Client: A tryptophan stands out in this site, on a helix near the start of the target chain. The target is a Lactobacillus sigma-70 family RNA polymerase sigma factor, or possibly one domain of it.

Target sequence: MEINQQAFLQAWENQKLVRGALKYAHVRQDYTNYEDFLQEGIITYAHMLTQNQTLPREELDRNSFRKIIWRTTDLLRKEQHLCERERELTDLQIVEDNHNWDNYLALEAELPYLSDIEQKLFLKHLIEREPIQQLSRQIGVSRGQLQRIKSQLLNRLQEVLER

Starting minibinder: DKEIEELEELLPRLQVAYREEMAEVQRQGSMTLKQARFLARLKQRIEEVEREIAERRRAAAARQQ

Co-folded model of the target and the binder:
């Protein structure tokens, strides 16, 4: 699935449409996972904007609203099913679970003290799980050096989590 | 307030991460689903931090009256 950069920004600027669709699908703003549903809805809207550039905007927005409701309802069913089955697995996989962003939030106060390379390693490799070889090519730093920085960074971040 | 200063140091780090990933999207010519999720999380967090800074500044100003 590919999304146009301009469509992403347009969807973000019109997230009122997405929030309305979530409300229609019975996703309350006080849900713990509300932000996850909002983000998926915005992405759905951005994809609709990318794929339907020739439609009149009013028709596109109506179709997008319905699509977001459908996707949200489908995700709610899948989330409920996964939570019931995955609870045992989640207890065993805390570090590598789908909640890597929760790990980011626990550690974000450290960002101002990281070097540029350390921040990229933290966000792209540790949080977003990009392979270190791919990151090495993107930023022009050898894998060996990144692995040494990673080891030092992990020790520091583990200490922050333990307080 | 020390917490305001910490948030003000955090905000540009998030903004840099967002801008750099958008530059990568521009070079690619399209945005992958994984990138869209990452960018959405960053953008949401940036907006949250901006709101928190504003709230704390208002509270600090009210106490100095």

Consultant: That is target W12, which meets K43, Q44 and E47 on the binder's second helix. A loop joins that helix to the first and lies against the target's N-terminus. Every structure here, and every gain, loss or tie, is a computed estimate rather than a measurement.

Client: What does L33M do to the binder?

Consultant: The score is about unchanged, so the start remains the running best. Binder L33, early in the second helix, only grazes target M1 and I43. Methionine rests against both and adds I3, to no evident benefit.

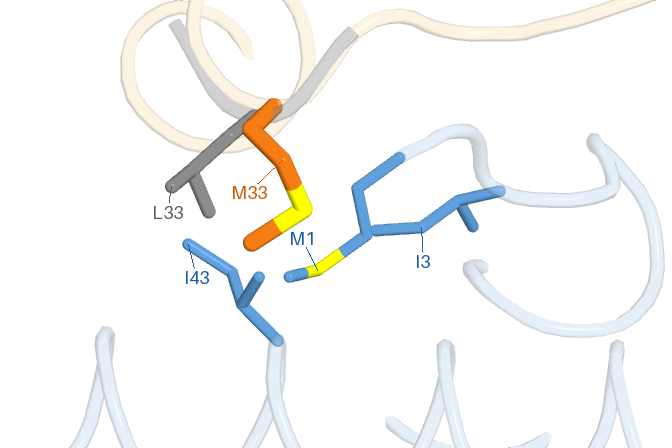
L33M beside target M1, I3 and I43, with the old side chain gray, the new one orange and target residues blue. Here and below, any dashes link polar atoms that lie close in one sampled model; the text follows the consensus of the predictions, so the two can differ.

Client: And Q26E with F38M?

Consultant: This design is superior by the score and becomes the running best. Binder position 26, in the first helix, brushes target Q5 either way. Position 38, in the second, loses its packing against target E128, and the first helix loses contacts with target E108, L111 and P112. These losses don't explain the gain, and neither change can be credited alone.

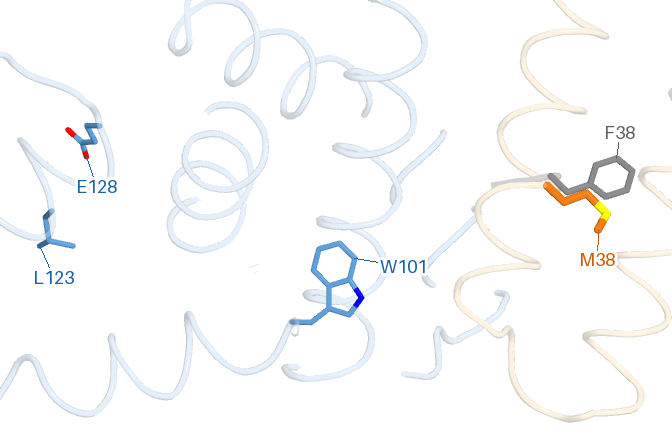
F38M with target W101, L123 and E128.

Client: How about Y18V and A40I?

Consultant: They come out level, and neither is kept. Binder Y18, in the first helix, skims target F8 and L9, while valine has no steady contact. Isoleucine at 40 retains alanine's packing on target F8 and Q39 and adds I42 and I43, but binder E47 loses its hydrogen bond to target W12. Gains and losses may cancel.

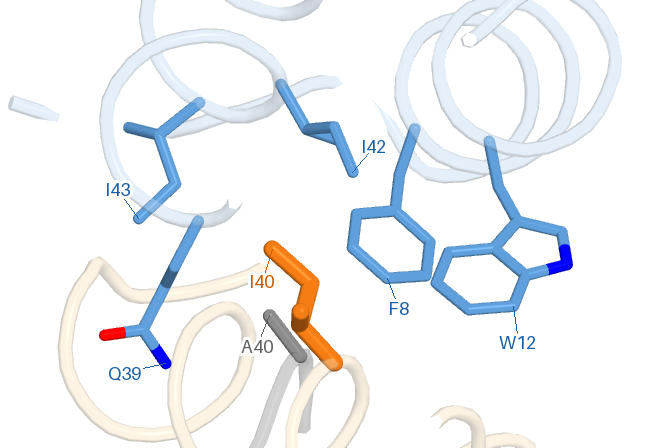
A40I with target F8, W12, Q39, I42 and I43.

Client: What happens with L39V?

Consultant: Predicted binding is much the same, so leucine stays. Both side chains pack from the second helix against target F8, although binder M22 loses touch with that ring. A smaller hydrophobic group seems adequate at 39.

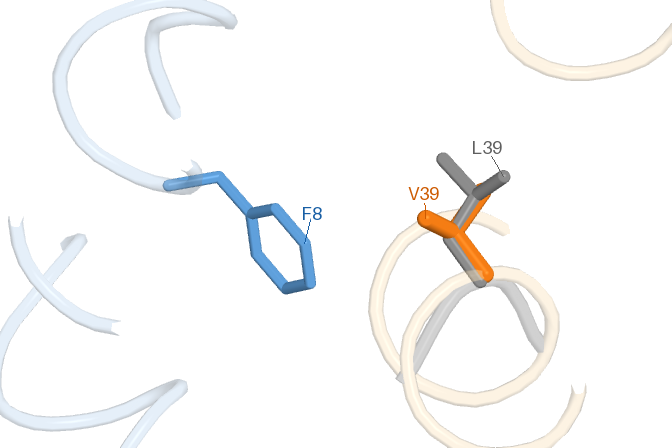
L39V with target F8.

Client: What of T32W plus E47W?

Consultant: The pair is predicted to diminish binding sharply, and is dropped. Binder T32, in the loop, lightly touches target M1, while E47 packs and hydrogen-bonds with target W12. Tryptophan cannot accept a hydrogen bond as glutamate does, and either new ring might crowd the site. With no reliable placement for this binder, that remains conjecture.

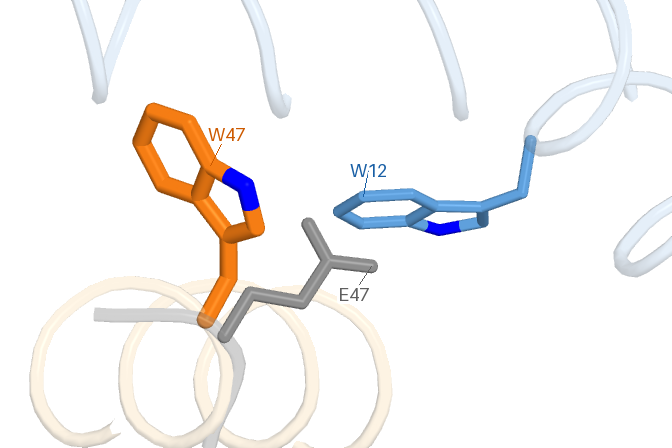
E47W with target W12.

Client: Where do V25E and R37A lead?

Consultant: To a far inferior design by the score, also discarded. Binder V25, in the first helix, leans on target Q5. Binder R37 forms a salt bridge with target E40 and lies against I43, despite the like charge of target R71 nearby. Losing that bridge or putting charge at 25 could be costly, but the new complex is too uncertain to say.

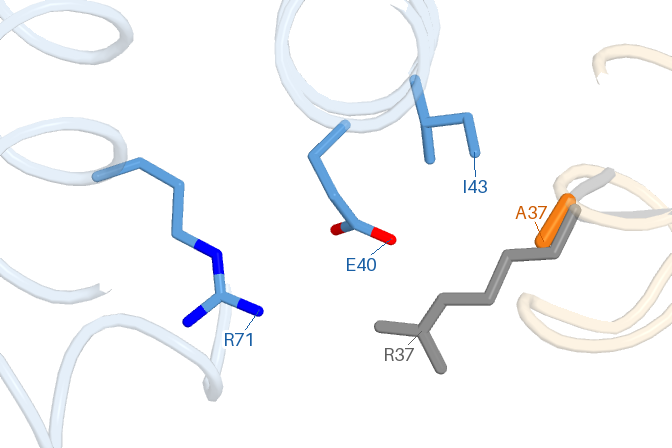
R37A, overlaid on the earlier pose, with target E40, I43 and R71.

Client: And V25H alongside M31Y?

Consultant: Expected binding falls steeply, so the running best stands. Besides V25, this replaces the binder's loop residue M31, which packs against target I3 and F8 and makes a backbone-to-backbone hydrogen bond with I3. Stiff rings may fit badly here, though no trustworthy arrangement emerges to show it.

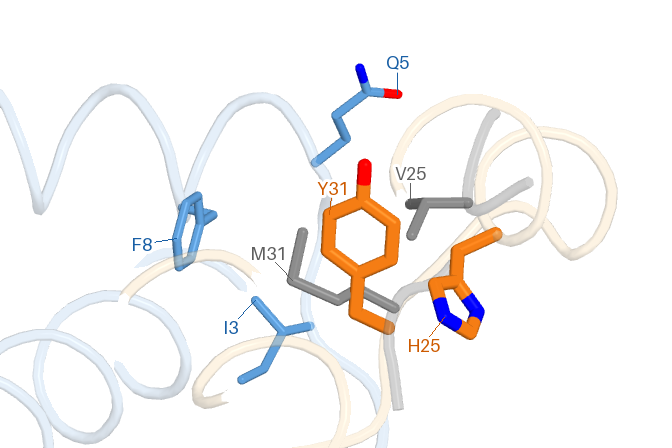
M31Y and V25H, overlaid on the earlier pose, with target I3, Q5 and F8.

Client: Does K2R matter?

Consultant: Hardly at all by the score, and it is not adopted. At the start of the binder's first helix, neither positive side chain makes lasting contact with the target.

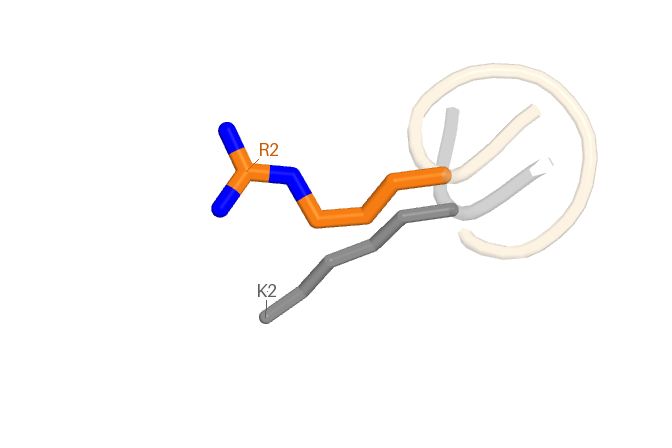
K2R, with no target residue near enough to draw.

Client: How do M22L and Q64K fare?

Consultant: They are predicted to diminish binding greatly, and both are left behind. Binder M22, in the first helix, reaches target Q5 and F8, whereas leucine reaches only Q5. Position 64, at the end of the second helix, stays clear of the target. Methionine's length and flexibility may matter, but L39V also loses the contact between position 22 and target F8 without penalty, so that alone is no explanation.

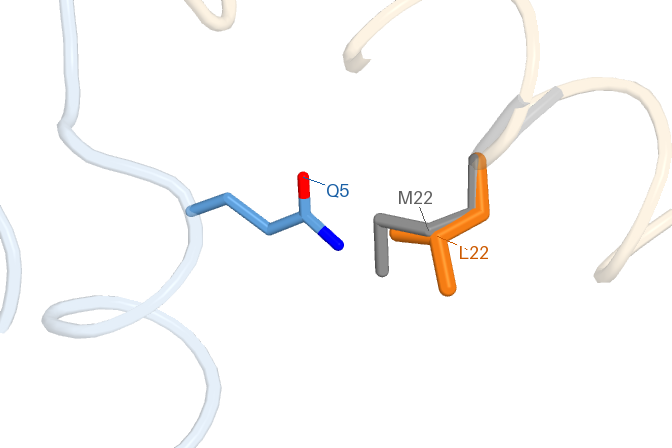
M22L with target Q5, the old binder overlaid on the new pose.

Client: What about M31K by itself?

Consultant: It is far inferior by the score and is rejected. The binder no longer has a dependable position on the target. Lysine is long and flexible like methionine, but its charged tip probably suits the hydrophobic surface of target I3 and F8 poorly. Here the effect belongs to position 31 alone.

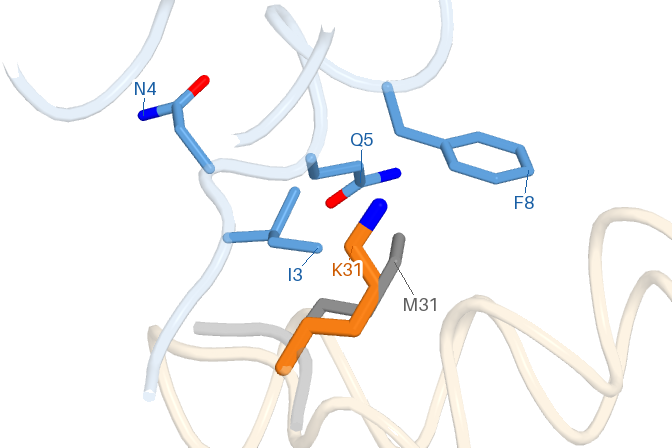
M31K, overlaid on the earlier pose, with target I3, N4, Q5 and F8.

Client: And E48D?

Consultant: It is predicted to boost binding and joins the running best. Binder position 48, in the second helix, sits near the like charge of target E35 before and after, and binder Q44 loses a hydrogen bond to E35. The shorter acid might ease repulsion, but the contacts don't establish why it helps.

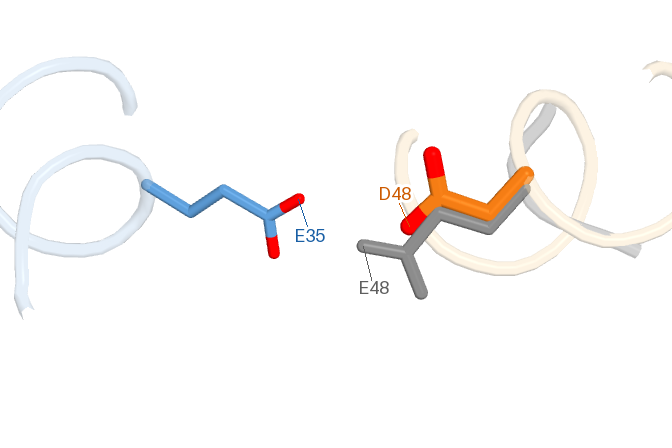
E48D with target E35.

Client: What comes of S30G with M38Y?

Consultant: A superior design by the score, and both changes carry forward. Binder S30, in the loop, packs against target E2, while glycine just brushes M1, I3 and N4. Binder Q28 and T32 now settle against target M1, and M31 gains a backbone hydrogen bond with target E2. Position 38 has no steady contact before or after. Glycine's backbone freedom may let the loop fit closer, though its effect is not isolated.

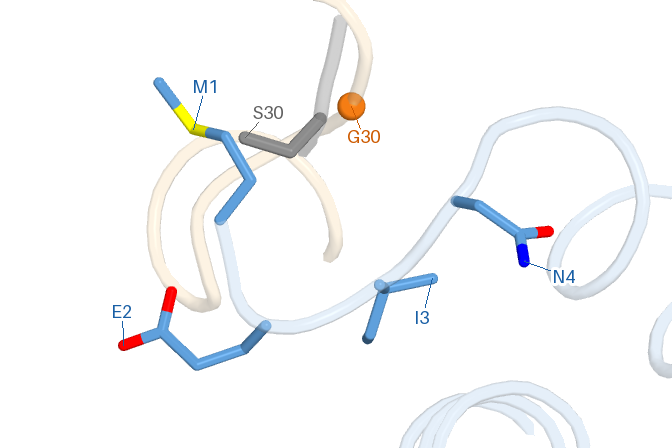
S30G with target M1, E2, I3 and N4.

Client: How does Y18G do with L39T?

Consultant: The combination is inferior by the score and is set aside. Glycine gives up tyrosine's faint contact with target F8 and L9, while threonine still packs against F8. Binder M22 loses target L9, and Q44 loses target W12. Since valine is tolerated at each position in earlier designs, glycine may destabilize the helix, or threonine's hydroxyl may suit the ring poorly.

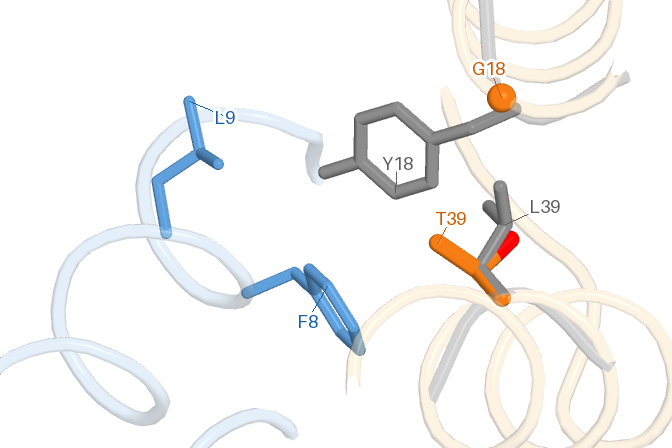
L39T and Y18G with target F8 and L9.

Client: And M31I together with L33V?

Consultant: Predicted binding drops heavily, so neither is retained. Isoleucine still packs on target I3 and F8 and adds Q5, but loses the backbone bond to E2. Binder L33 by now rests on target E2 and I3, whereas valine scarcely reaches M1 and I3. Branching next to the backbone may disturb the fit around the loop, through either change.

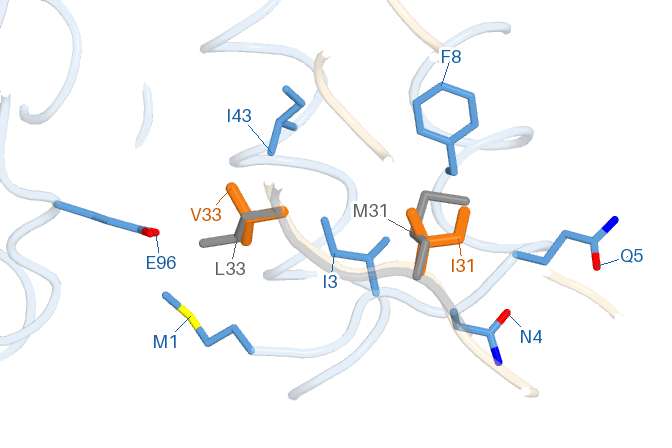
M31I and L33V with target M1, I3, N4, Q5, F8, I43 and E96.

Client: What do L10F and R41H give?

Consultant: A tie by the score, leaving the running best intact. Binder position 10, in the first helix, has no stable contact with either side chain. Position 41, in the second, only grazes target Q39 either way, so arginine's charge seems dispensable there.

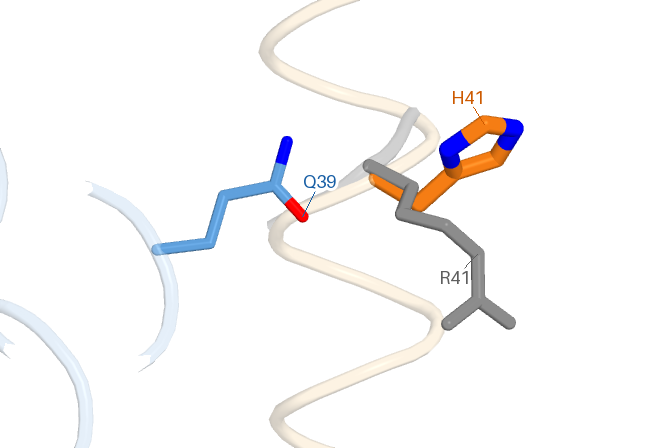
R41H with target Q39.

Client: How about E6M and E55R?

Consultant: Expected binding holds about steady, and neither is taken up. Methionine at binder position 6 gains packing against target L105 and E108, and its first-helix neighbors reach target Y104 and L105. Position 55, in the second helix, stays out of contact. The extra packing brings no evident reward.

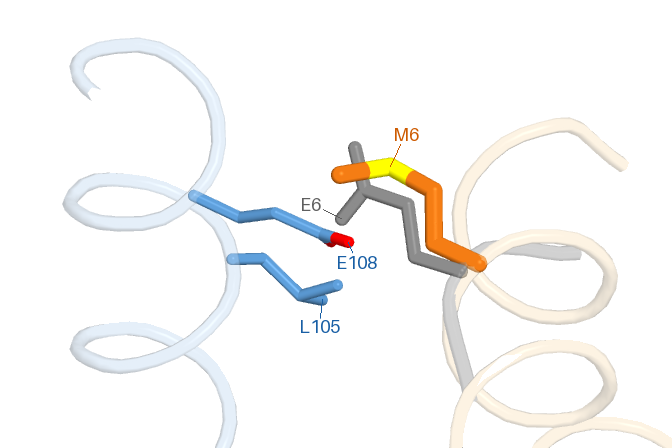
E6M with target L105 and E108, the old binder overlaid on the new pose.

Client: What is the result of M31L with L39F?

Consultant: They are predicted to diminish binding severely and are discarded. Leucine at 31 preserves both backbone bonds and the packing on target I3, but no longer reaches F8. Phenylalanine at 39 still meets that ring, while binder Q28 loses target M1. Methionine's shape may matter beyond its hydrophobicity, though the bulk at 39 could also be responsible.

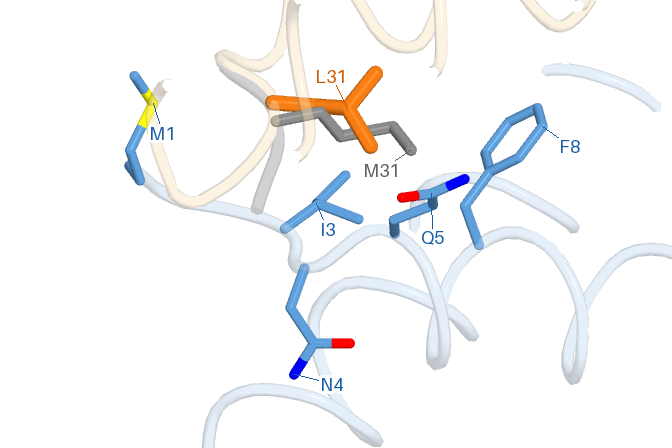
M31L with target M1, I3, N4, Q5 and F8, the old binder overlaid on the new pose.

Client: And L10F with V49A?

Consultant: The score barely moves, and the running best is unchanged. Neither binder position 10 nor position 49, in the second helix, holds a contact before or after, which may explain their tolerance.

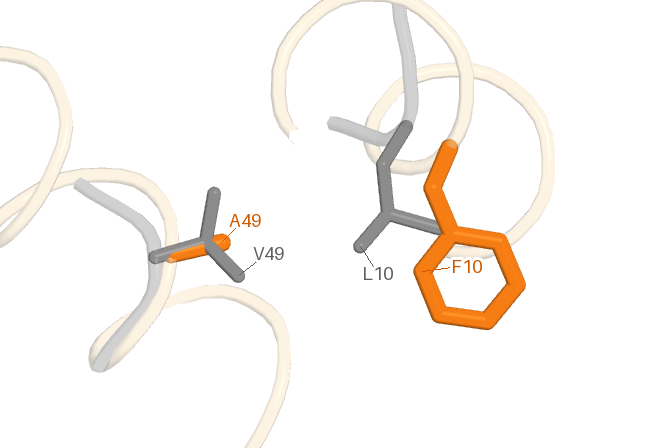
L10F and V49A, with no target residue near enough to draw.

Client: Which design is best overall?

Consultant: The one carrying Q26E, S30G, F38Y and E48D. It is far superior to the start by the score, and its interface is predicted with confidence.

Final sequence: DKEIEELEELLPRLQVAYREEMAEVERQGGMTLKQARYLARLKQRIEDVEREIAERRRAAAARQQ

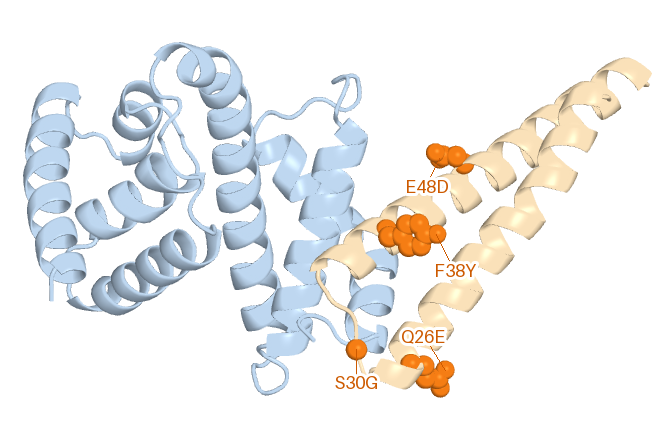
The final complex, with the target pale blue, the binder pale orange and side chains that differ from the start as orange spheres.

Client: So what does this target want from a binder?

Consultant: The predictions favor a loop that pairs its backbone with target E2 and I3, with glycine at binder position 30 and methionine at 31 reaching target I3 and F8. Every design replacing M31 fares much worse, though only lysine is tried alone. They also favor M22 against target Q5 and L9, leucine at 33, and a modest hydrophobic side chain, leucine or valine, at 39 against target F8.

Along the binder's second helix, the favored design has small A36 and A40 against the target, R37 pairing with target E40, and K43, Q44 and E47 around target W12. Aspartate is preferred to glutamate at 48, near target E35.

The predictions argue against a positive charge at 31. More tentatively, because those changes come in pairs, they discourage replacing V25 or R37, leucine at 22, and tryptophan at 32 or 47. Simply adding contacts earns no predicted advantage.